The target is a type II toxin-antitoxin system HicA family toxin from Dermabacter: MVKPLKYRDAAKVLRARGWRHDSTRGSHEKWKHPLNPSPIILPAHPEISPGVIRSIARTLGSQAPKEWR

The starting binder is an antibody Fv: VH: QVQLQESGPGLVKPSETLSLTCTVSGGSISSYDWSWIRQPPGKGLEWIGYIYSSVYPDYNPSLKSRVTISVDTAKNQFSLNLNSVTAADTAVYYCARDGSVKSSSGRNLTVIDVWGQGTPVTVSS VL: DIVMTQSPLSLPVTPGEPASMSCRSSQSLLNTNGYNFLDWYLQKPGQSPQLLIYLASNRFSGVSDRFSGSGSGTNFTLKISRVEAEDVGVYYCMQLKEPPDTFGPGTKVDIK

Predicted starting complex, target first:
Amino acid sequence: MVKPLKYRDAAKVLRARGWRHDSTRGSHEKWKHPLNPSPIILPAHPEISPGVIRSIARTLGSQAPKEWR
Amino acid sequence: QVQLQESGPGLVKPSETLSLTCTVSGGSISSYDWSWIRQPPGKGLEWIGYIYSSVYPDYNPSLKSRVTISVDTAKNQFSLNLNSVTAADTAVYYCARDGSVKSSSGRNLTVIDVWGQGTPVTVSS
Amino acid sequence: DIVMTQSPLSLPVTPGEPASMSCRSSQSLLNTNGYNFLDWYLQKPGQSPQLLIYLASNRFSGVSDRFSGSGSGTNFTLKISRVEAEDVGVYYCMQLKEPPDTFGPGTKVDIK
């Protein structure tokens, strides 16, 4: 069961995995990794929904934290 | 000074595909994101979608099943395909640049800042 | 989708006098960083839209200081301090906070 995460905790995982913030369109942050052609879209909300966390975990693959699956 | 110019047929038959191209001059297409917006006669503006990093499109849900936006980097162009058109798709079509401004904290925030002149498209038998 | 409404839909104006128009959104346009993702555009007759105001209150490059934007959350105002003949056209507000981007129906400014 995936729980909501705070934005800062999700962003910390992305940075630790080599992702960097690229640009922001409204409430959606676009994060890129030099070795992954698919961007990650991270909502700039205080809490990140479980659905969004699951979507990010799919993009991260084996690099996703166990608790995000 | 980036400039945008739409091109394509002005008349399209119902059920066919509308295909438009936007030619970018005065800048590299790879440096920005790009939108398509349309305006039916005598009506307001409707955002169709945009393409991020030349490879990641996002579409208005009202049109998503029928629309494709793509980039041709070699020609410095991006394109709109809208399938299965009806009279409701009659509009002036604009291409536009998703540019950026800096926030007070230094972040890049998107604005739609440069527009083409628009190209009228009529869907009629 | 965030629904944008504008009032009035038609605004007859007299050159030299001030003008004011409003825009309302069905959801707050204020993000967690304190920015309101509300932009204003002018479409002059026969022309494409041009950006006037971004983030509710910032004039875009080259825009006359006669234009000012204000408001936050769900209610926004565009003011013209002294109307000139070249200000005729349709003024659209647009939200860029949550996809899809959505525009208001426009306020048509005409000379009386």

Binder residues are marked HC (heavy chain) or LC (light chain) and numbered sequentially along each chain; unmarked residues are the target's. All structures and binding outcomes here are computer predictions, not measurements.

The site centres on two target strands joined by Gly26 and Ser27. Arg25 forms salt bridges with HC Asp98 and LC Asp101, while Lys30 pairs with HC Asp33. CDR-H3 hydrogen bonds to the backbone of Thr24, and CDR-L3 to that of the turn. On the flanks, CDR-H2 covers Pro39 and CDR-L1 meets Pro46.

When LC p.Leu96Asp and LC p.Lys97Phe are introduced into the starting design, predicted binding declines. The original CDR-L3 residues hold the turn through their backbones, and the leucine lies against Arg25. The mutant cannot be placed reliably, so its contacts are unknown, but an aspartate may be a poor substitute for that nonpolar packing.

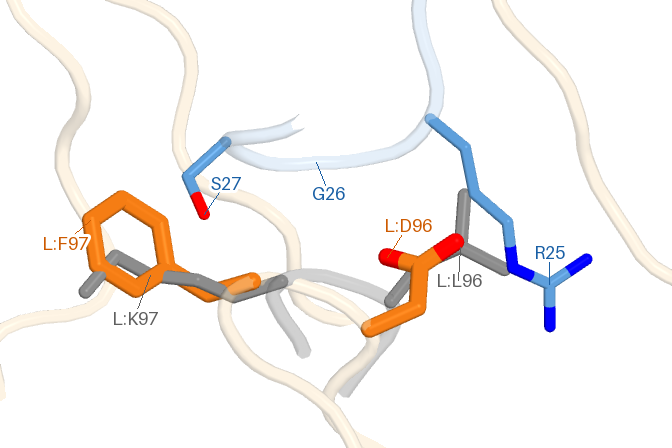
LC p.Lys97Phe and LC p.Leu96Asp beside Arg25, Gly26 and Ser27, with old side chains gray, new ones orange and target residues blue. These views use one predicted model apiece and draw its polar contacts as dashes; the text follows the consensus of the predictions, so the two can differ.

If HC p.Tyr56Asp and LC p.Phe37Tyr are introduced instead, binding is expected to weaken. The first swap removes a CDR-H2 ring from Pro39; the second adds a hydroxyl to the CDR-L1 ring over Gly26. No dependable complex emerges, and either could be responsible.

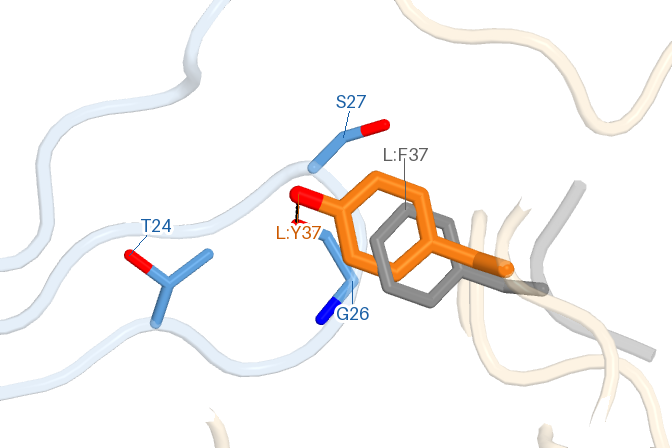
LC p.Phe37Tyr near Thr24, Gly26 and Ser27.

The prediction for HC p.Tyr52Phe with HC p.Ile112Phe is much poorer binding. HC Tyr52 rests against Lys30, Lys32 and Pro39 and hydrogen bonds to Asp22, which a phenylalanine side chain cannot do. HC Ile112 only grazes Arg25, and a ring there might crowd CDR-H3, although the mutant's geometry is uncertain.

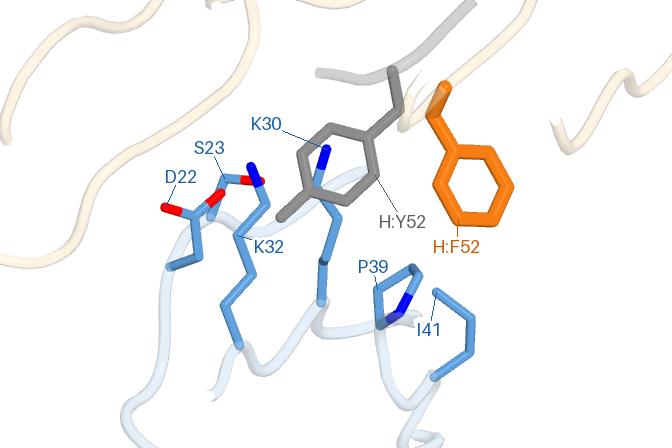
HC p.Tyr52Phe among Asp22, Lys30, Lys32 and Pro39.

When HC p.Asp98Glu and LC p.Asp101Tyr are combined, modelled binding falls. Both aspartates pair with Arg25; one swap lengthens the acid, and the other replaces it with a bulky neutral ring. Disturbed charge pairing is plausible, but there is no trustworthy structure to confirm it.

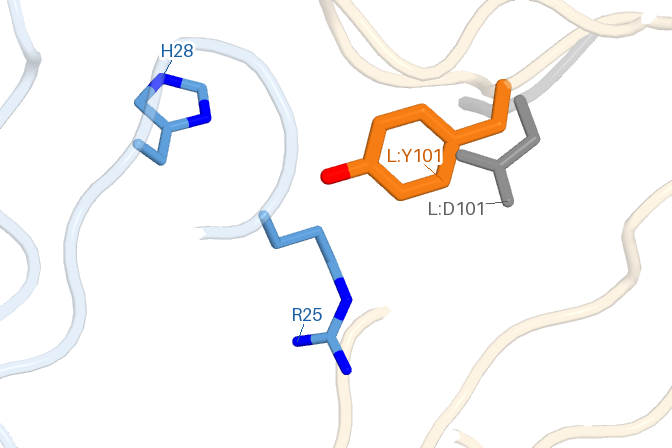
LC p.Asp101Tyr beside Arg25 and His28.

If the binder takes HC p.Ser35Ile and LC p.Asp101Asn, binding is predicted to weaken. Asparagine keeps the aspartate's shape but lacks its charge for Arg25, while isoleucine enlarges a CDR-H1 residue at that arginine's edge. The resulting contacts remain unresolved.

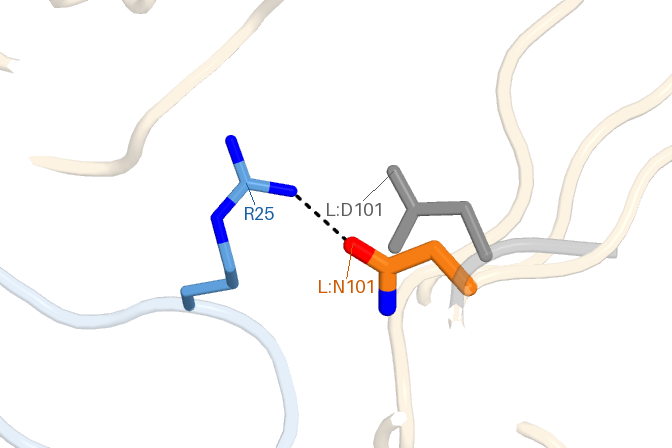
LC p.Asp101Asn beside Arg25.

For HC p.Tyr52Phe with HC p.Asp98Asn, the computed result is far poorer binding. These swaps preserve shape yet remove the hydroxyl that meets Asp22 and a charge that meets Arg25. Polar chemistry therefore seems to matter, though the mutant has no well-defined placement.

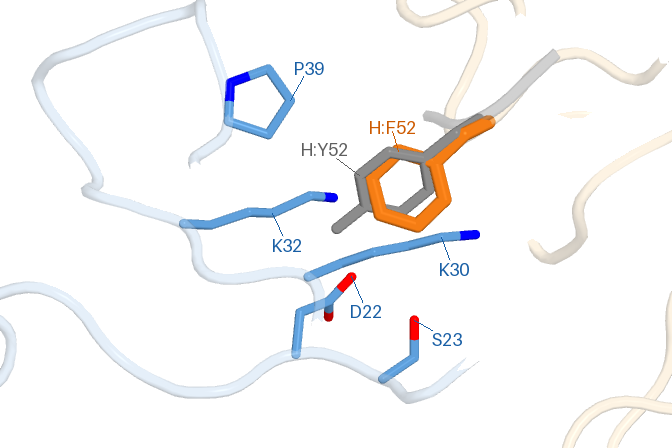
HC p.Tyr52Phe laid onto the earlier design's pose, near Asp22, Lys30, Lys32 and Pro39.

When LC p.Phe37Leu and LC p.Leu96Val are introduced, predicted binding drops sharply. The original side chains cover Gly26 and Arg25, respectively, and both replacements are smaller. They may leave the turn loosely packed, an inference made without a reliable complex.

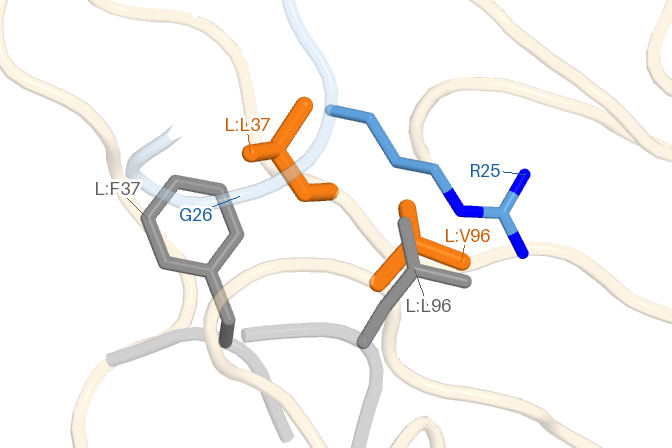
LC p.Leu96Val and LC p.Phe37Leu around Arg25 and Gly26.

If HC p.Ser100Lys and LC p.Leu96Ile enter the still unchanged starting design, binding is expected to improve. In CDR-H3, a serine with no lasting contact becomes a lysine that forms a salt bridge with Asp22. LC Ile96 still lies against Arg25 but gives up the backbone bond to Gly26. Nearby, HC Asn108 and LC Asn31 gain hydrogen bonds to the target backbone, while HC Tyr50 loses Lys30 and HC Tyr52 loses its bond to Asp22. The new charge pair is an appealing explanation, but neither swap is tested alone. Both are carried forward in the best design so far.

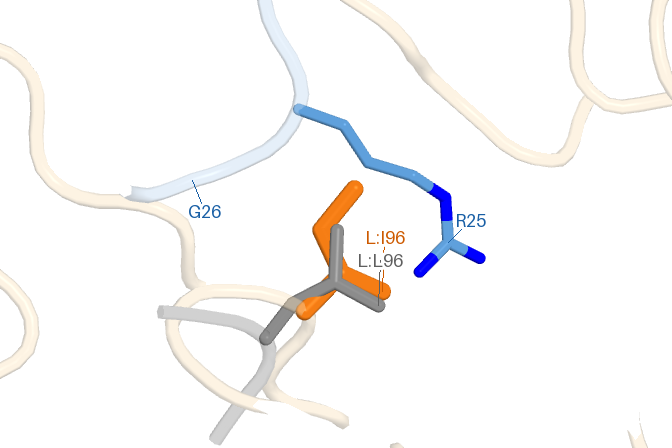
LC p.Leu96Ile beside Arg25 and Gly26.

Against this new baseline, the prediction for HC p.Ser53Tyr with HC p.Ile112Phe is much weaker binding. The serine only brushes Lys30 and Lys32, as the isoleucine does Arg25. Light contact need not mean spare room, and the rings may not fit; the mutant's arrangement is too uncertain to tell.

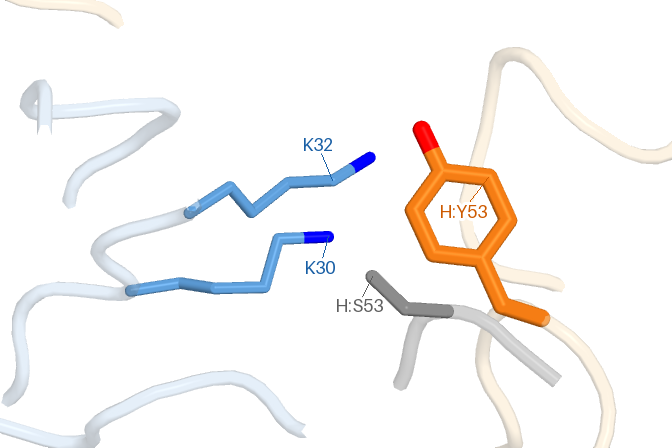
HC p.Ser53Tyr laid onto the earlier design's pose, near Lys30 and Lys32.

When HC p.Asp33Thr alone is introduced, computed binding declines. The CDR-H1 salt bridge to Lys30 gives way to a glancing contact. Because this swap is isolated, it is good evidence that the position favors a negative charge.

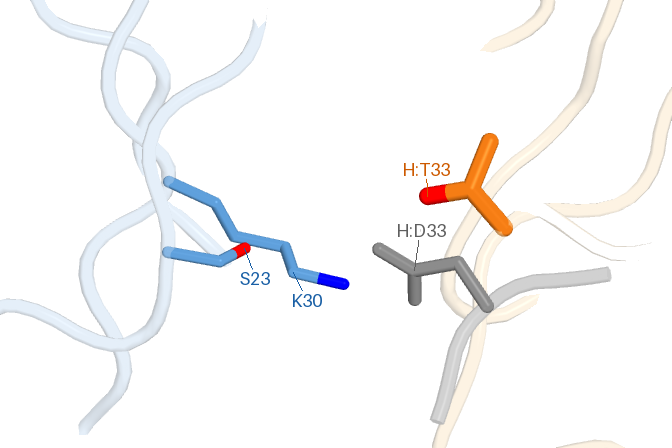
HC p.Asp33Thr near Ser23 and Lys30.

If HC p.Arg107Gly and LC p.Pro99Asn are introduced, predicted binding stays about the same. Glycine abandons the arginine's packing against His21 and salt bridge to Glu29, and asparagine loses the proline's faint contact with His28. A new hydrogen bond from HC Tyr56 to Ser38 may compensate, or the lost contacts may be worth little. Neither swap is kept.

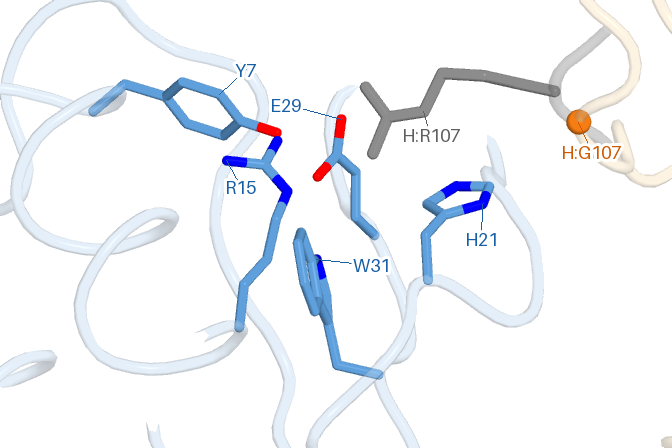
HC p.Arg107Gly near Arg15, His21 and Glu29.

For HC p.Val55Thr with LC p.Lys97Leu, the modelled result is improved binding. The CDR-H2 valine skims Pro37, whereas threonine makes no persistent contact. LC Leu97 retains the packing against Gly26 and the backbone pairing with Ser27, though it engages that serine less, and HC Tyr56 gains a bond to Ser38. Removing a lysine near a basic surface might help, but the contacts do not clearly explain the gain. Both swaps join the best design so far.

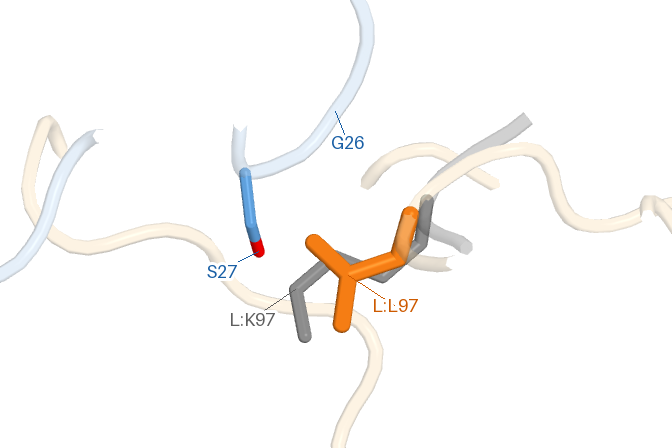
LC p.Lys97Leu beside Gly26 and Ser27.

When HC p.Leu109Tyr is introduced with the reversion LC p.Leu97Lys, predicted binding declines. The CDR-H3 tyrosine meets Thr24 as leucine does, while the restored lysine bonds to Ser27 through its backbone but loses the packing against Gly26. Either the added bulk or the returning charge could be the cost.

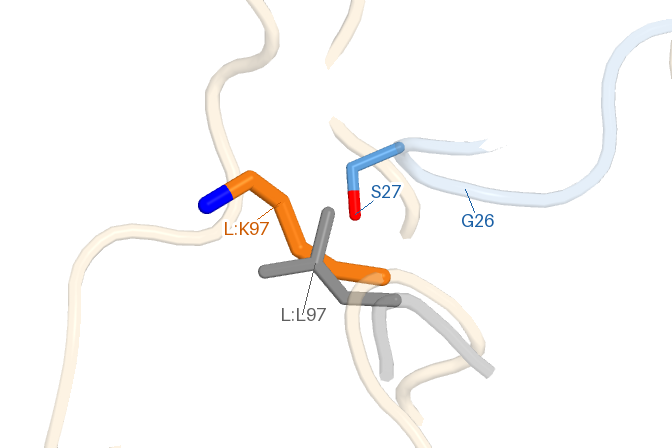
LC p.Leu97Lys beside Gly26 and Ser27.

If the binder takes HC p.Lys100Leu and LC p.Asp101Ser, binding is expected to weaken. The salt bridges to Asp22 and Arg25 give way to marginal contacts with Ser23 and Arg25, respectively. Lost charge pairing is the likely cause, though each swap's share is unknown.

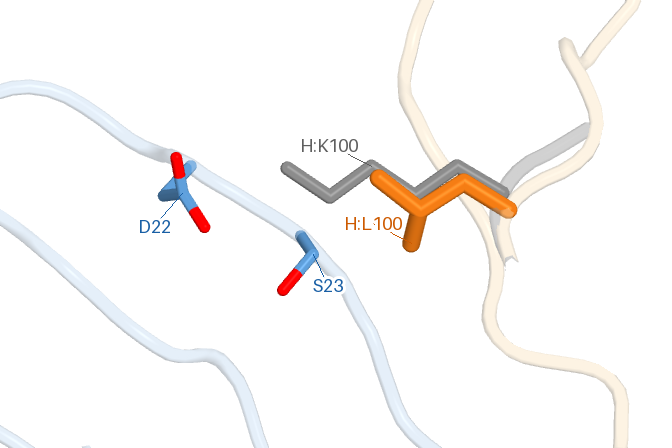
HC p.Lys100Leu near Asp22 and Ser23.

The prediction for LC p.Phe37Tyr on its own is poorer binding. Phenylalanine covers Arg25 and Gly26, but tyrosine keeps only Gly26, and LC Asn31 loses its hydrogen bond to that glycine's backbone. The extra hydroxyl appears to unsettle the close fit around the turn.

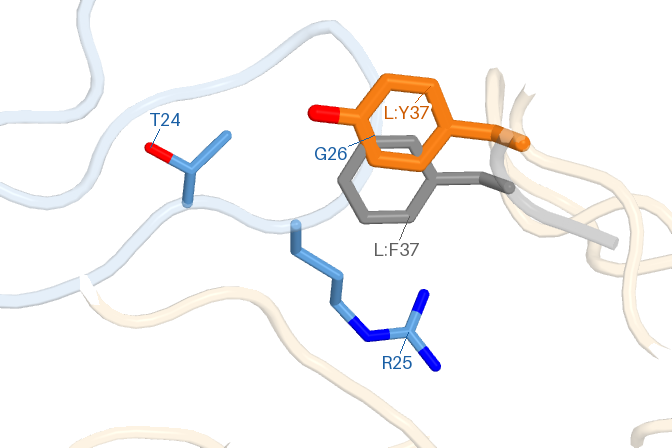
LC p.Phe37Tyr near Thr24, Arg25 and Gly26.

When LC p.Thr32Tyr is introduced, computed binding improves. The CDR-L1 threonine lies against Ala44, His45 and Pro46 and hydrogen bonds to the Ala44 backbone. Tyrosine forfeits that bond but keeps the packing and extends it to Tyr7 on a target helix. The broader surface probably outweighs the lost bond, and the swap is kept.

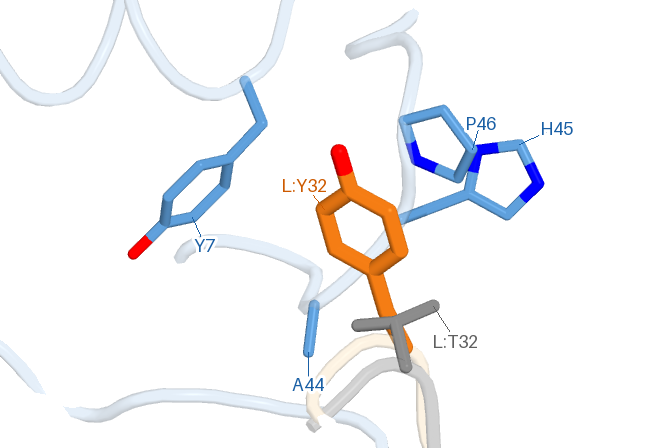
LC p.Thr32Tyr among Tyr7, Ala44, His45 and Pro46.

If HC p.Leu109Phe is added to the best design so far, binding is predicted to weaken. The ring still meets Thr24, but neighboring HC Thr110 loses a hydrogen bond to that residue's backbone. LC Tyr32 also parts from Tyr7, and LC Phe37 from Arg25. Aromatic bulk here may shift how the antibody sits, which would also fit the earlier tyrosine mutant.

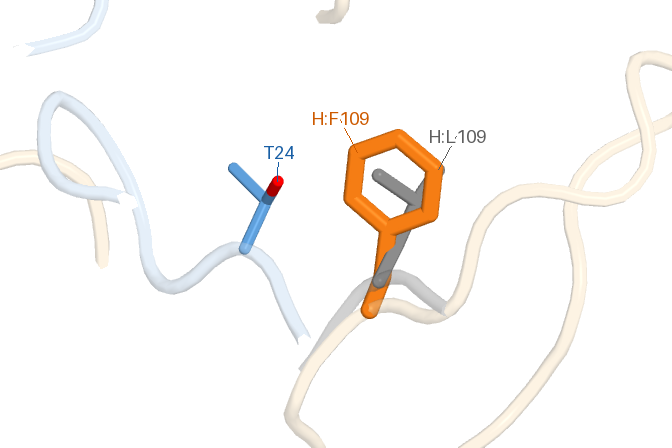
HC p.Leu109Phe beside Thr24.

The best design overall carries HC p.Val55Thr, HC p.Ser100Lys, LC p.Thr32Tyr, LC p.Leu96Ile and LC p.Lys97Leu. Its interface is modelled with confidence, and its predicted binding is far better than that of the starting design.

Its sequence is: VH: QVQLQESGPGLVKPSETLSLTCTVSGGSISSYDWSWIRQPPGKGLEWIGYIYSSTYPDYNPSLKSRVTISVDTAKNQFSLNLNSVTAADTAVYYCARDGKVKSSSGRNLTVIDVWGQGTPVTVSS VL: DIVMTQSPLSLPVTPGEPASMSCRSSQSLLNYNGYNFLDWYLQKPGQSPQLLIYLASNRFSGVSDRFSGSGSGTNFTLKISRVEAEDVGVYYCMQILEPPDTFGPGTKVDIK

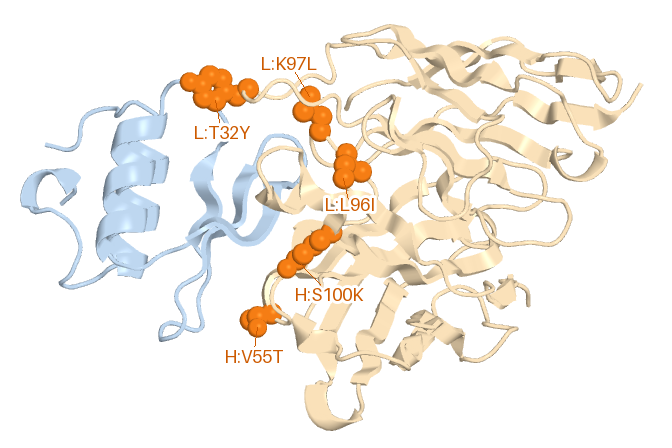
The whole final complex, with the target pale blue, the binder pale orange and side chains that differ from the start as orange spheres.

For this target, the predictions favor matched charges around a closely packed turn: aspartates at HC 98 and LC 101 for Arg25, aspartate at HC 33 for Lys30, and lysine at HC 100 for Asp22. Backbone bonds from HC 108 and HC 110 to Thr24, and from LC 97 to Ser27, align the loops. The preferred packing residues are phenylalanine at LC 37, leucine at HC 109, isoleucine at LC 96 and leucine at LC 97, flanked by tyrosines at HC 52 and HC 56 over Pro39 and at LC 32 reaching Tyr7. The evidence is most direct for HC 33, HC 109, LC 32 and LC 37, where swaps are tested singly.

The predictions disfavor neutralizing those aspartates, adding a hydroxyl at LC 37 or placing a ring at HC 109. On the evidence of paired swaps only, they also disfavor smaller side chains around the turn and aromatic bulk at HC 53 and HC 112.